Q: The target is an ABM domain-containing protein from an Acidobacteriota bacterium.

Target sequence: MPIYQTGGYRVKPDAVEKVKQAIQVFVKYVQENEPGTKMYLAWQEKSDPTRFNHLFIFENEAAQARHGGSAAVKQFESVYSPELAGGEVVFTDYEMIAGKPTEQQWLKKAASGS

Starting minibinder: SGEFDSPEAQAAILENVEIAIDMIDSGEYSREDQFELLAIGESILDNFADPDDPDAQELARRLAAIRARLNQ

A model of the two together, with the target as the first chain:
């Protein structure tokens, strides 16, 4: 079963640049190492640049577990966790109703940067 | 990319490497995870750090020493 999930959080204002750099580093790892992560987008809110949202498509639960258990995720968490402001990361699960690209097109994609 | 050229961006990049090193040295991670953390630190330097930055060069030496130690 595909997994559609977001992770949202806010960081301290003086940590914004550090977290942006860590996101770019981590997303490169995902591109190179996680073929089962079919989409990974990280967005910064334009009106409040301390707020970030990550959007994920995992092809199945095994792909999600591989992502969440990687040393790369642990390293990334070690960078941003001390910098969180206003609480922990909020994870939200979704069902896809419709998309462009379609759900099937997303699930057939090779991992970005492979 | 151009977003990595500023001194502030470079400092953030090197802090990422230091965090990976600190995680390796903590003793809290398996040997397999330590090798992965090491590879992450090396990739950060190779892809994002200024190779002429003395601090990046020192971190590269520290990573090389860790790799030698882990291969023993």
């Amino acid at each position: 079963m595909p997994i559609y999930q977001t992770g949202g959080y806010r960081v301290k204002p003086d940590a914004v640049e550090k977290v942006k750099q860590a996101i770019q580093v981590f997303v490169k790892y995902v591109q190179e190492n996680e073929p089962g992560t079919k989409m990974y987008l990280a967005w910064q809110e334009k009106s409040d640049p301390t707020r970030f949202n990550h959007l994920f498509i995992f092809e199945n639960e095994a792909a999600q577990a591989r992502h969440g258990g990687s040393a790369a995720v642990k390293q990334f968490e070690s960078v941003y966790s001390p910098e969180l402001a206003g609480g922990e990361v909020v994870f939200t699960d979704y069902e896809m109703i419709a998309g462009k690209p379609t759900e099937q097109q997303w699930l057939k994609k090779a991992a970005s940067g492979s | 990319s151009g977003e990595f050229d500023s001194p502030e961006a470079q400092a953030a990049i090197l802090e990422n490497v230091e965090i990976a090193i600190d995680m390796i040295d903590s003793g809290e991670y398996s040997r397999e995870d330590q090798f992965e953390l090491l590879a992450i630190g090396e990739s950060i330097l190779d892809n994002f750090a200024d190779p002429d930055d003395p601090d990046a060069q020192e971190l590269a030496r520290r990573l090389a020493a860790i790799r030698a130690r882990l291969n023993q």

A: Every structure here, and every gain, loss or tie, is computed rather than measured.

Q: Is the variant with binder edits E36->R and I40->E predicted to weaken or strengthen association with the target?

A: To weaken it greatly, so the starting design remains the parent. In the binder's second helix, E36 hydrogen-bonds to target Y29 and touches target A71, while I40 rests against target A72. The variant cannot be placed reliably. Reversing one charge and adding another at a nonpolar contact could each be costly.

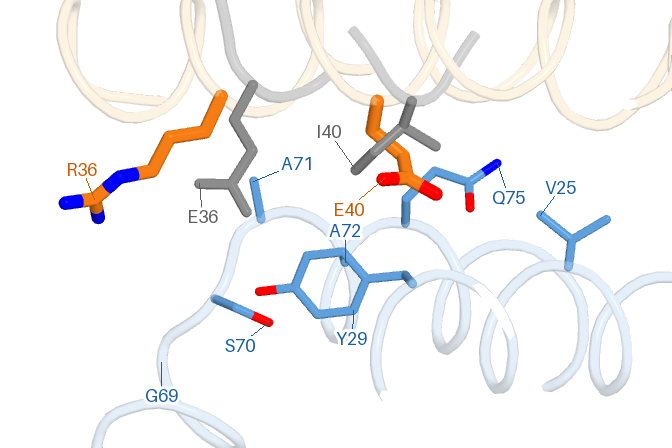
Binder edits E36->R and I40->E near target Y29, A71 and A72, with old side chains gray, new ones orange and target residues blue. Each close-up shows one of several predicted models, with close polar atoms joined by dashes; some don't hold up in repeat predictions, and the text doesn't count them.

Q: Before I put E36->L alone on the order sheet, is it expected to hurt binding?

A: Yes, predicted binding suffers badly, and no dependable pose emerges. Leucine is close to glutamate in size but has no charge and cannot hydrogen-bond to target Y29, which suggests that filling the space is not enough.

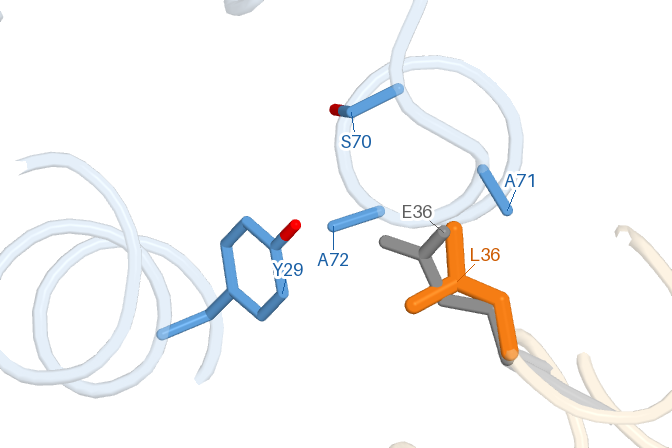
E36->L laid onto the parent's pose, beside target Y29, S70, A71 and A72.

Q: Do F4->V and A20->E compromise predicted binding relative to the parent?

A: Yes, severely. Binder F4, in the opening loop, lies against target Q21 and Q24, and A20, in the first helix, grazes target Q75. The variant's placement is uncertain, so lost aromatic surface and crowding by glutamate are only possible explanations.

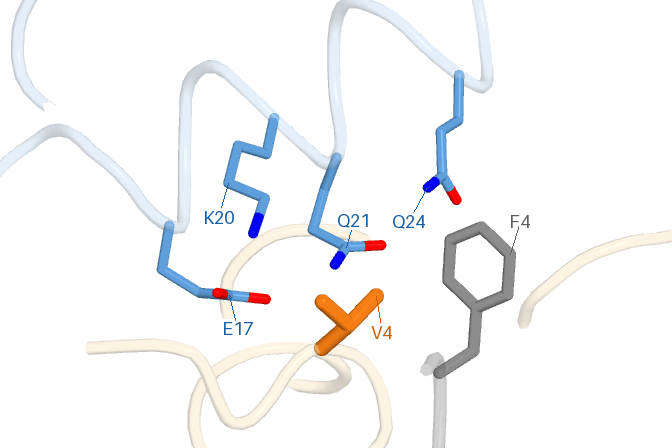
F4->V laid onto the parent's pose, near target Q21 and Q24.

Q: Would you expect A12->D with N16->Y to loosen the binder's hold?

A: No, the predicted hold is about the same, and the parent stays. Both sit in the first helix. D12 keeps alanine's contacts with target K18 and Q21. Y16 retains the contact with target A22 and the backbone hydrogen bond to target Q75, while spreading over target V25, Q75, F76 and V79. However, binder E15 loses its salt bridge to target K18, and binder I19 leaves target V79, perhaps cancelling the benefit.

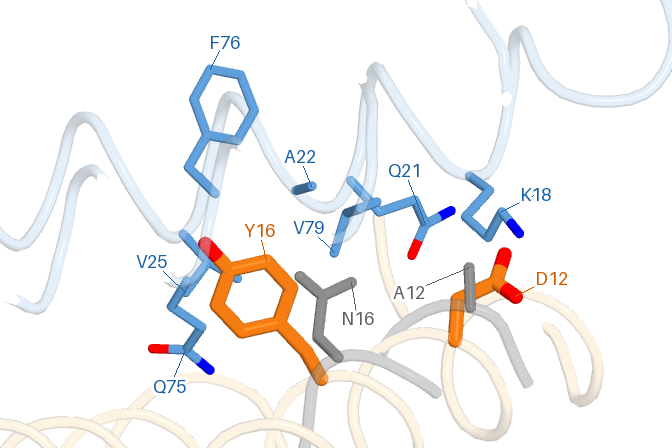
A12->D and N16->Y among target K18, Q21, A22, Q75, F76 and V79.

Q: How would you categorise the predicted effect of D33->F with F48->V: affinity-enhancing, reducing or neutral?

A: Strongly affinity-reducing in the prediction. At opposite ends of the second helix, D33 touches target A71 and forms a salt bridge with target K74, while F48 covers target V25 and K28. With no trustworthy pose and both changed together, neither edit can be singled out.

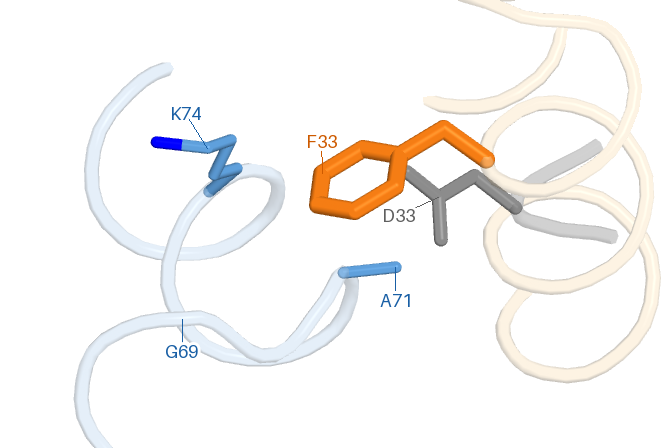
D33->F beside target G69, A71 and K74.

Q: Does the variant with E15->M and N47->L gain or lose affinity compared with the parent?

A: It loses predicted affinity. In the first helix, M15 still touches target K18 but cannot form glutamate's salt bridge. In the second, L47 meets target K28 as asparagine did. Binder D33 also loses its bridge to target K74, and binder F48 its contact with target K28. Reduced charge pairing is a plausible cause.

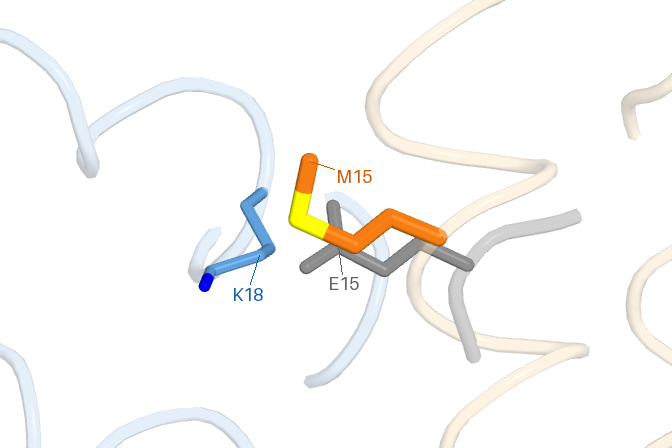
E15->M beside target K18.

Q: Do A12->T and E36->F weaken or strengthen the association?

A: They weaken it sharply in the prediction, leaving the pose unresolved. Threonine adds a branched side chain by target K18 and Q21, and phenylalanine removes the hydrogen-bonding partner of target Y29. The earlier leucine result makes position 36 the likelier culprit, though this variant cannot establish that.

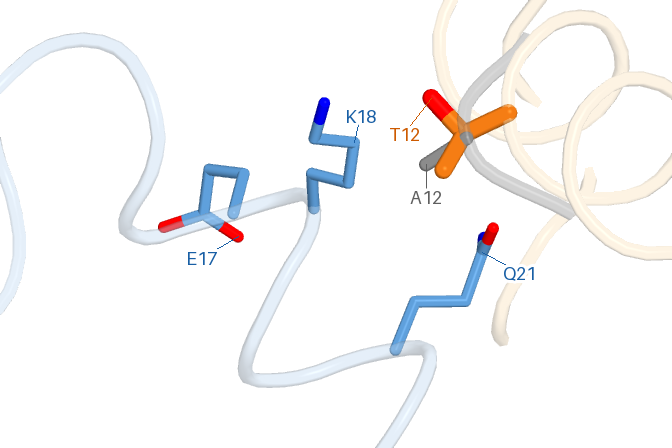
A12->T near target E17, K18 and Q21.

Q: Before I order A9->I with F48->N, does that pair hurt binding?

A: No, it helps predicted binding, and this variant becomes the parent. The edited sites do not explain why. In the first helix, A9 skimmed target E17 and Q21, whereas I9 has no consistent partner, and N48 only brushes target V25 where F48 covered target V25 and K28.

Elsewhere, binder N16 gains a hydrogen bond to target Q21, and binder A20 and E36 settle against target Q75 and Y29, respectively. Binder F4 loses its packing with target Q21 and Q24, and binder A12 with target Q21. The gain may reflect a shift in seating.

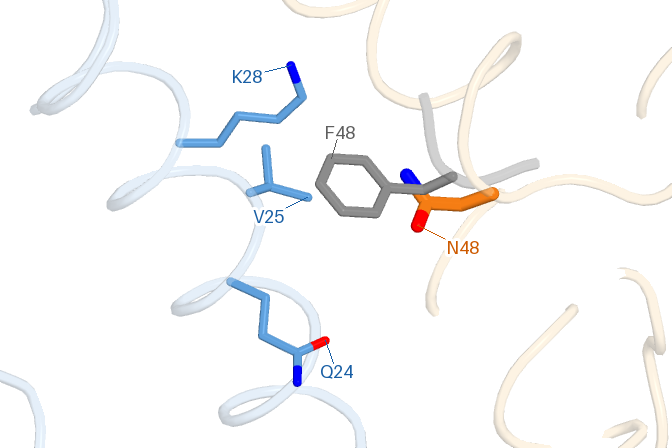
F48->N near target Q24, V25 and K28.

Q: Does D33->L compromise binding relative to this new parent?

A: Yes, predicted binding falls steeply. Here D33 touches target A71, while leucine reaches both target A71 and K74. Other contacts rearrange, and binder N16 loses its hydrogen bond to target Q21. Although this parent shows no steady salt bridge at position 33, a negative charge probably suits the nearby lysine better than a hydrocarbon does.

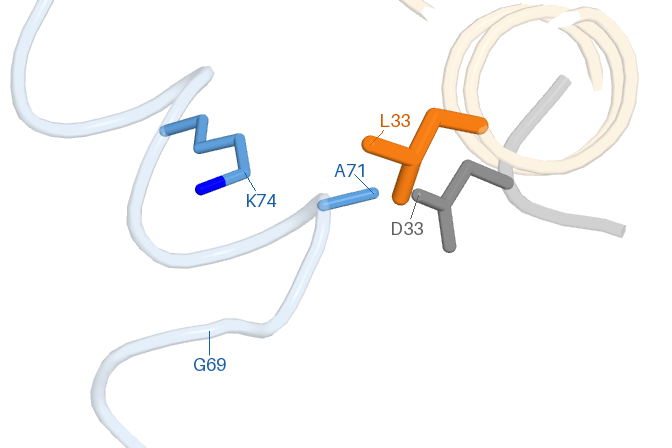
D33->L beside target A71 and K74.

Q: Would you expect I19->H with M23->T to loosen the hold?

A: Yes, the modelled hold loosens greatly, with no clear docking arrangement. In the first helix, I19 lies against target Q75, S78 and V79, and M23 against target K74 and Q75. More polar replacements, one also shorter, may cover this target helix poorly.

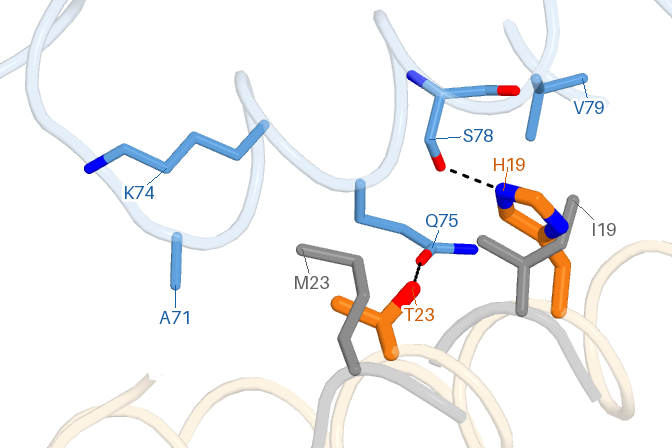
I19->H and M23->T along target K74, Q75, S78 and V79.

Q: Is S43->F affinity-enhancing, affinity-reducing or affinity-neutral?

A: It is predicted to be affinity-enhancing, and it joins the parent. Serine, in the second helix, scarcely reached target K28. Phenylalanine meets target V25, K28, Y29 and E32, probably filling an unused patch formed by valine, tyrosine and the hydrocarbon stems of the charged residues. Binder N47 gains a hydrogen bond to target K28. Those from binder N16 to target Q21 and binder E36 to target Y29 disappear, so neither seems indispensable.

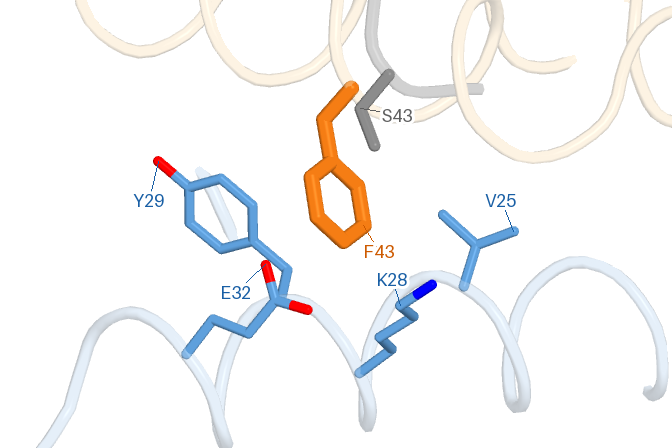
S43->F among target V25, K28, Y29 and E32.

Q: Does the variant with E3->P and I44->L gain or lose affinity?

A: It loses a great deal of predicted affinity. Loop residue E3 had no lasting target contact, and proline only grazes target Q21. In the second helix, L44 touches target V25 just as isoleucine did. Binder I9 gains target Q21 while binder A12 loses target K18, but these small shifts hardly explain the drop.

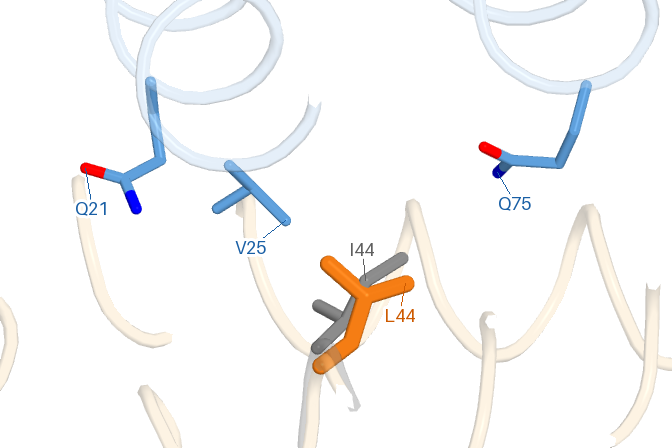
I44->L near target Q21, V25 and Q75.

Q: Does N16->M weaken or strengthen the association?

A: It weakens the predicted association. Methionine keeps the backbone hydrogen bond to target Q75 and adds packing with target Q21, A22 and V79, but gives up asparagine's other hydrogen bond to that glutamine. The extra packing may not repay that loss, although the larger tyrosine was tolerated in an earlier parent alongside A12->D.

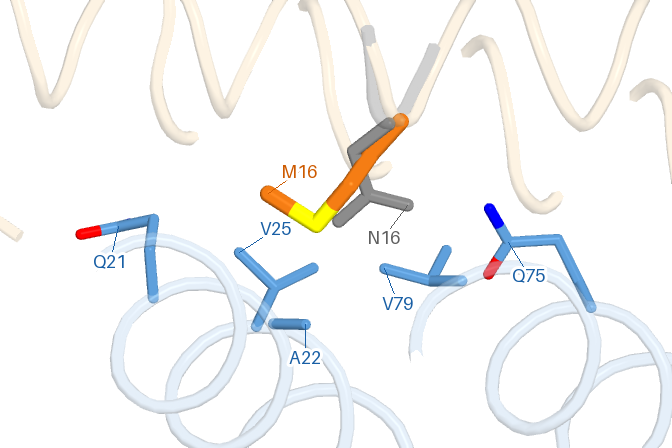
N16->M among target Q21, A22, Q75 and V79.

Q: Before A20->P and N48->T go on the order sheet, do they hurt binding?

A: Yes, computed binding suffers heavily, and the binder has no convincing placement. Binder A20 sat against target Q75, while N48 lightly touched target Q21 and V25. Proline lacks the backbone hydrogen-bond donor needed within a helix and may distort the first one, though its effect is not isolated.

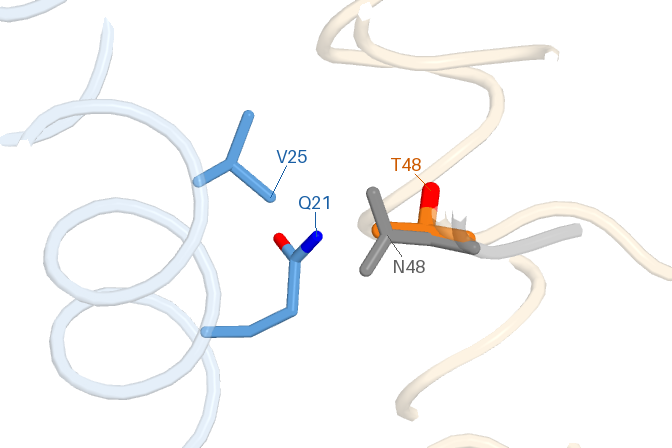
N48->T near target Q21 and V25.

Q: Do A12->V and L37->F compromise binding relative to the parent?

A: Yes, the predicted loss is large, and the pose is unreliable. Binder A12 touched target K18, and L37, in the second helix, fitted against target A71 and Q75. An aromatic ring may be too bulky there, and valine favors helices less than alanine does.

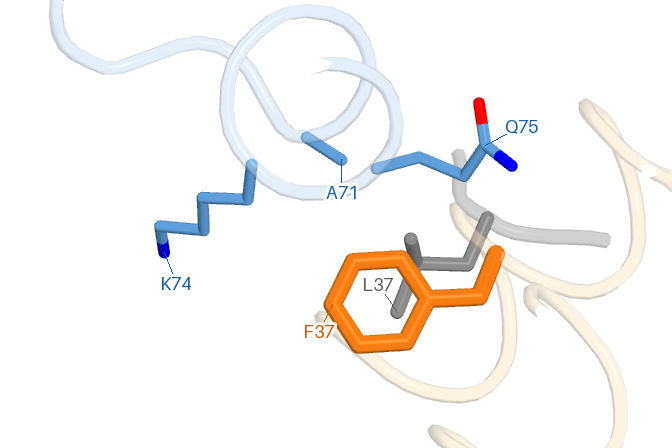
L37->F beside target A71, K74 and Q75.

Q: Would you expect F4->Y with L37->M to loosen the hold?

A: Yes, it is predicted to loosen greatly, again without a credible pose. Binder F4 only skims target Q24 in this parent, so suspicion falls on replacing L37 against target A71 and Q75. Leucine's particular shape may matter, but both its replacements come with another edit.

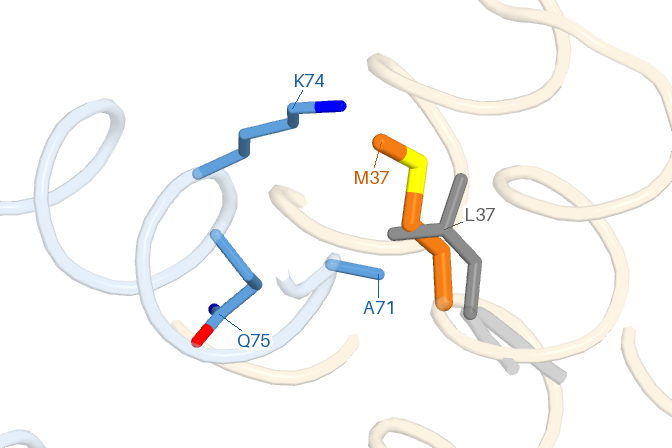
L37->M beside target A71, K74 and Q75.

Q: Which category fits E3->D with D33->I: affinity-enhancing, reducing or neutral?

A: Markedly affinity-reducing, as computed. Neither residue at binder position 3 engages the target steadily. I33 loses aspartate's salt bridge to target K74 and keeps only a faint contact with target A71. Like the leucine result, this points to a preference for an acid here.

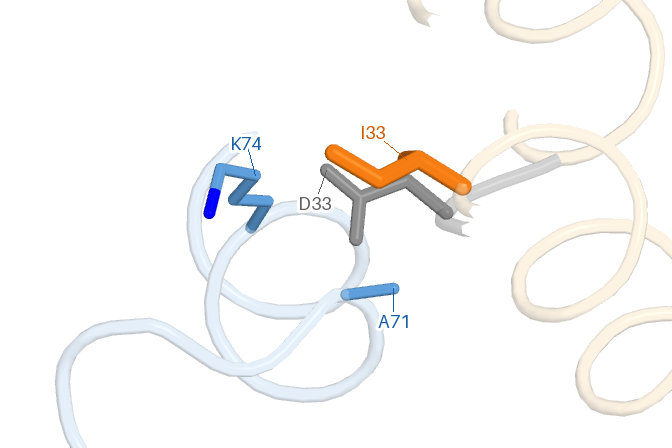
D33->I beside target A71 and K74.

Q: Does the variant with F4->L and I9->Q gain or lose affinity?

A: It loses predicted affinity by a wide margin. Binder F4 brushed target Q24, and I9 brushed target E17 and Q21; neither replacement holds a regular contact. Losing such marginal contacts does not account for so large a change.

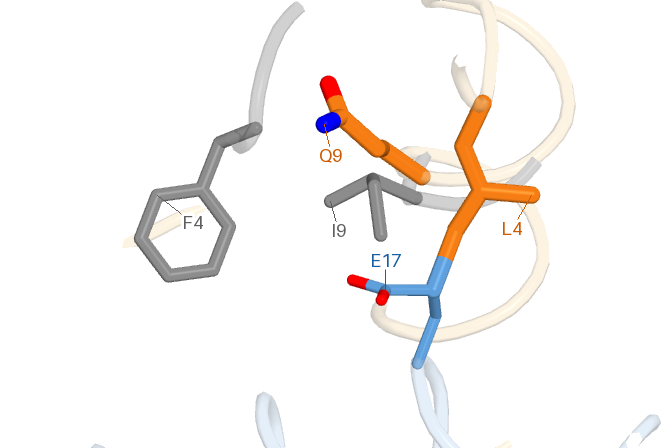
F4->L and I9->Q near target E17, with the parent laid onto the variant's pose.

Q: Do A12->L and N48->F weaken or strengthen the association?

A: They strengthen the predicted association, and both are carried forward. Where alanine touched only target K18, L12 spans target E17, K18 and Q21. Restored F48 replaces asparagine's glancing contacts with packing across target Q24, V25 and K28. Binder M23 also gains target S78, and the binder's own Y29 meets target K74, although binder F43 leaves target V25 and binder N47 trades its hydrogen bond to target K28 for packing. Broader nonpolar coverage probably helps, but the credit cannot be divided.

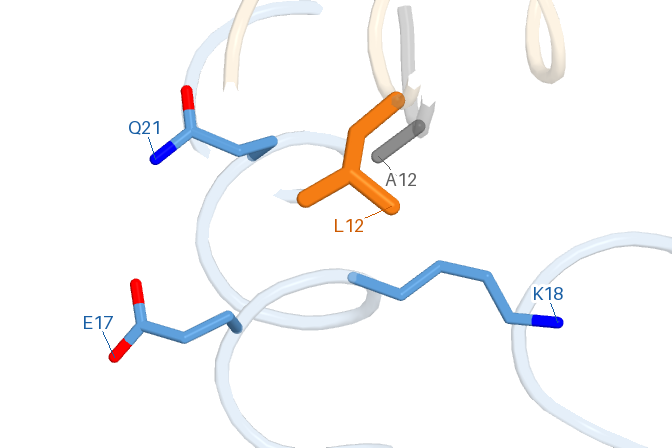
A12->L against target E17, K18 and Q21.

Q: Which design is best overall?

A: That variant, which differs from the start by A9->I, A12->L and S43->F. Its predicted binding is far better than the starting design's, and its interface is modelled with confidence.

Final sequence: SGEFDSPEIQALILENVEIAIDMIDSGEYSREDQFELLAIGEFILDNFADPDDPDAQELARRLAAIRARLNQ

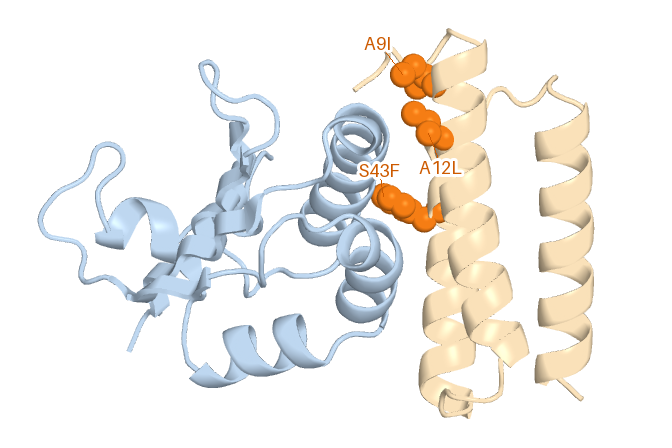
The final complex, with the target pale blue, the binder pale orange and the side chains from A9->I, A12->L and S43->F as orange spheres.

Q: What does this target want from a binder?

A: The predictions favor broad nonpolar coverage of its two helical stretches. Along one, binder L12 covers target E17, K18 and Q21, while binder F43, I44 and F48 cover the face from target Q24 to E32. The ring at position 43 has the clearest support, since it helps alone; position 48 is less certain, as improved variants both remove and restore phenylalanine. Along the other stretch, from target A71 to V79, they favor keeping binder I19, A20, M23, L37 and I40, though that evidence comes from paired edits.

They also favor particular polar residues on the binder: D33 near target K74, N16 by target Q75, glutamate at 36 even without its original hydrogen bond and, more tentatively, E15 by target K18. They argue against hydrophobic replacements for those acids, polar residues in the nonpolar face and proline within a helix. Extra contacts alone do not assure better predicted binding, and even conservative-looking pairs of edits can be costly.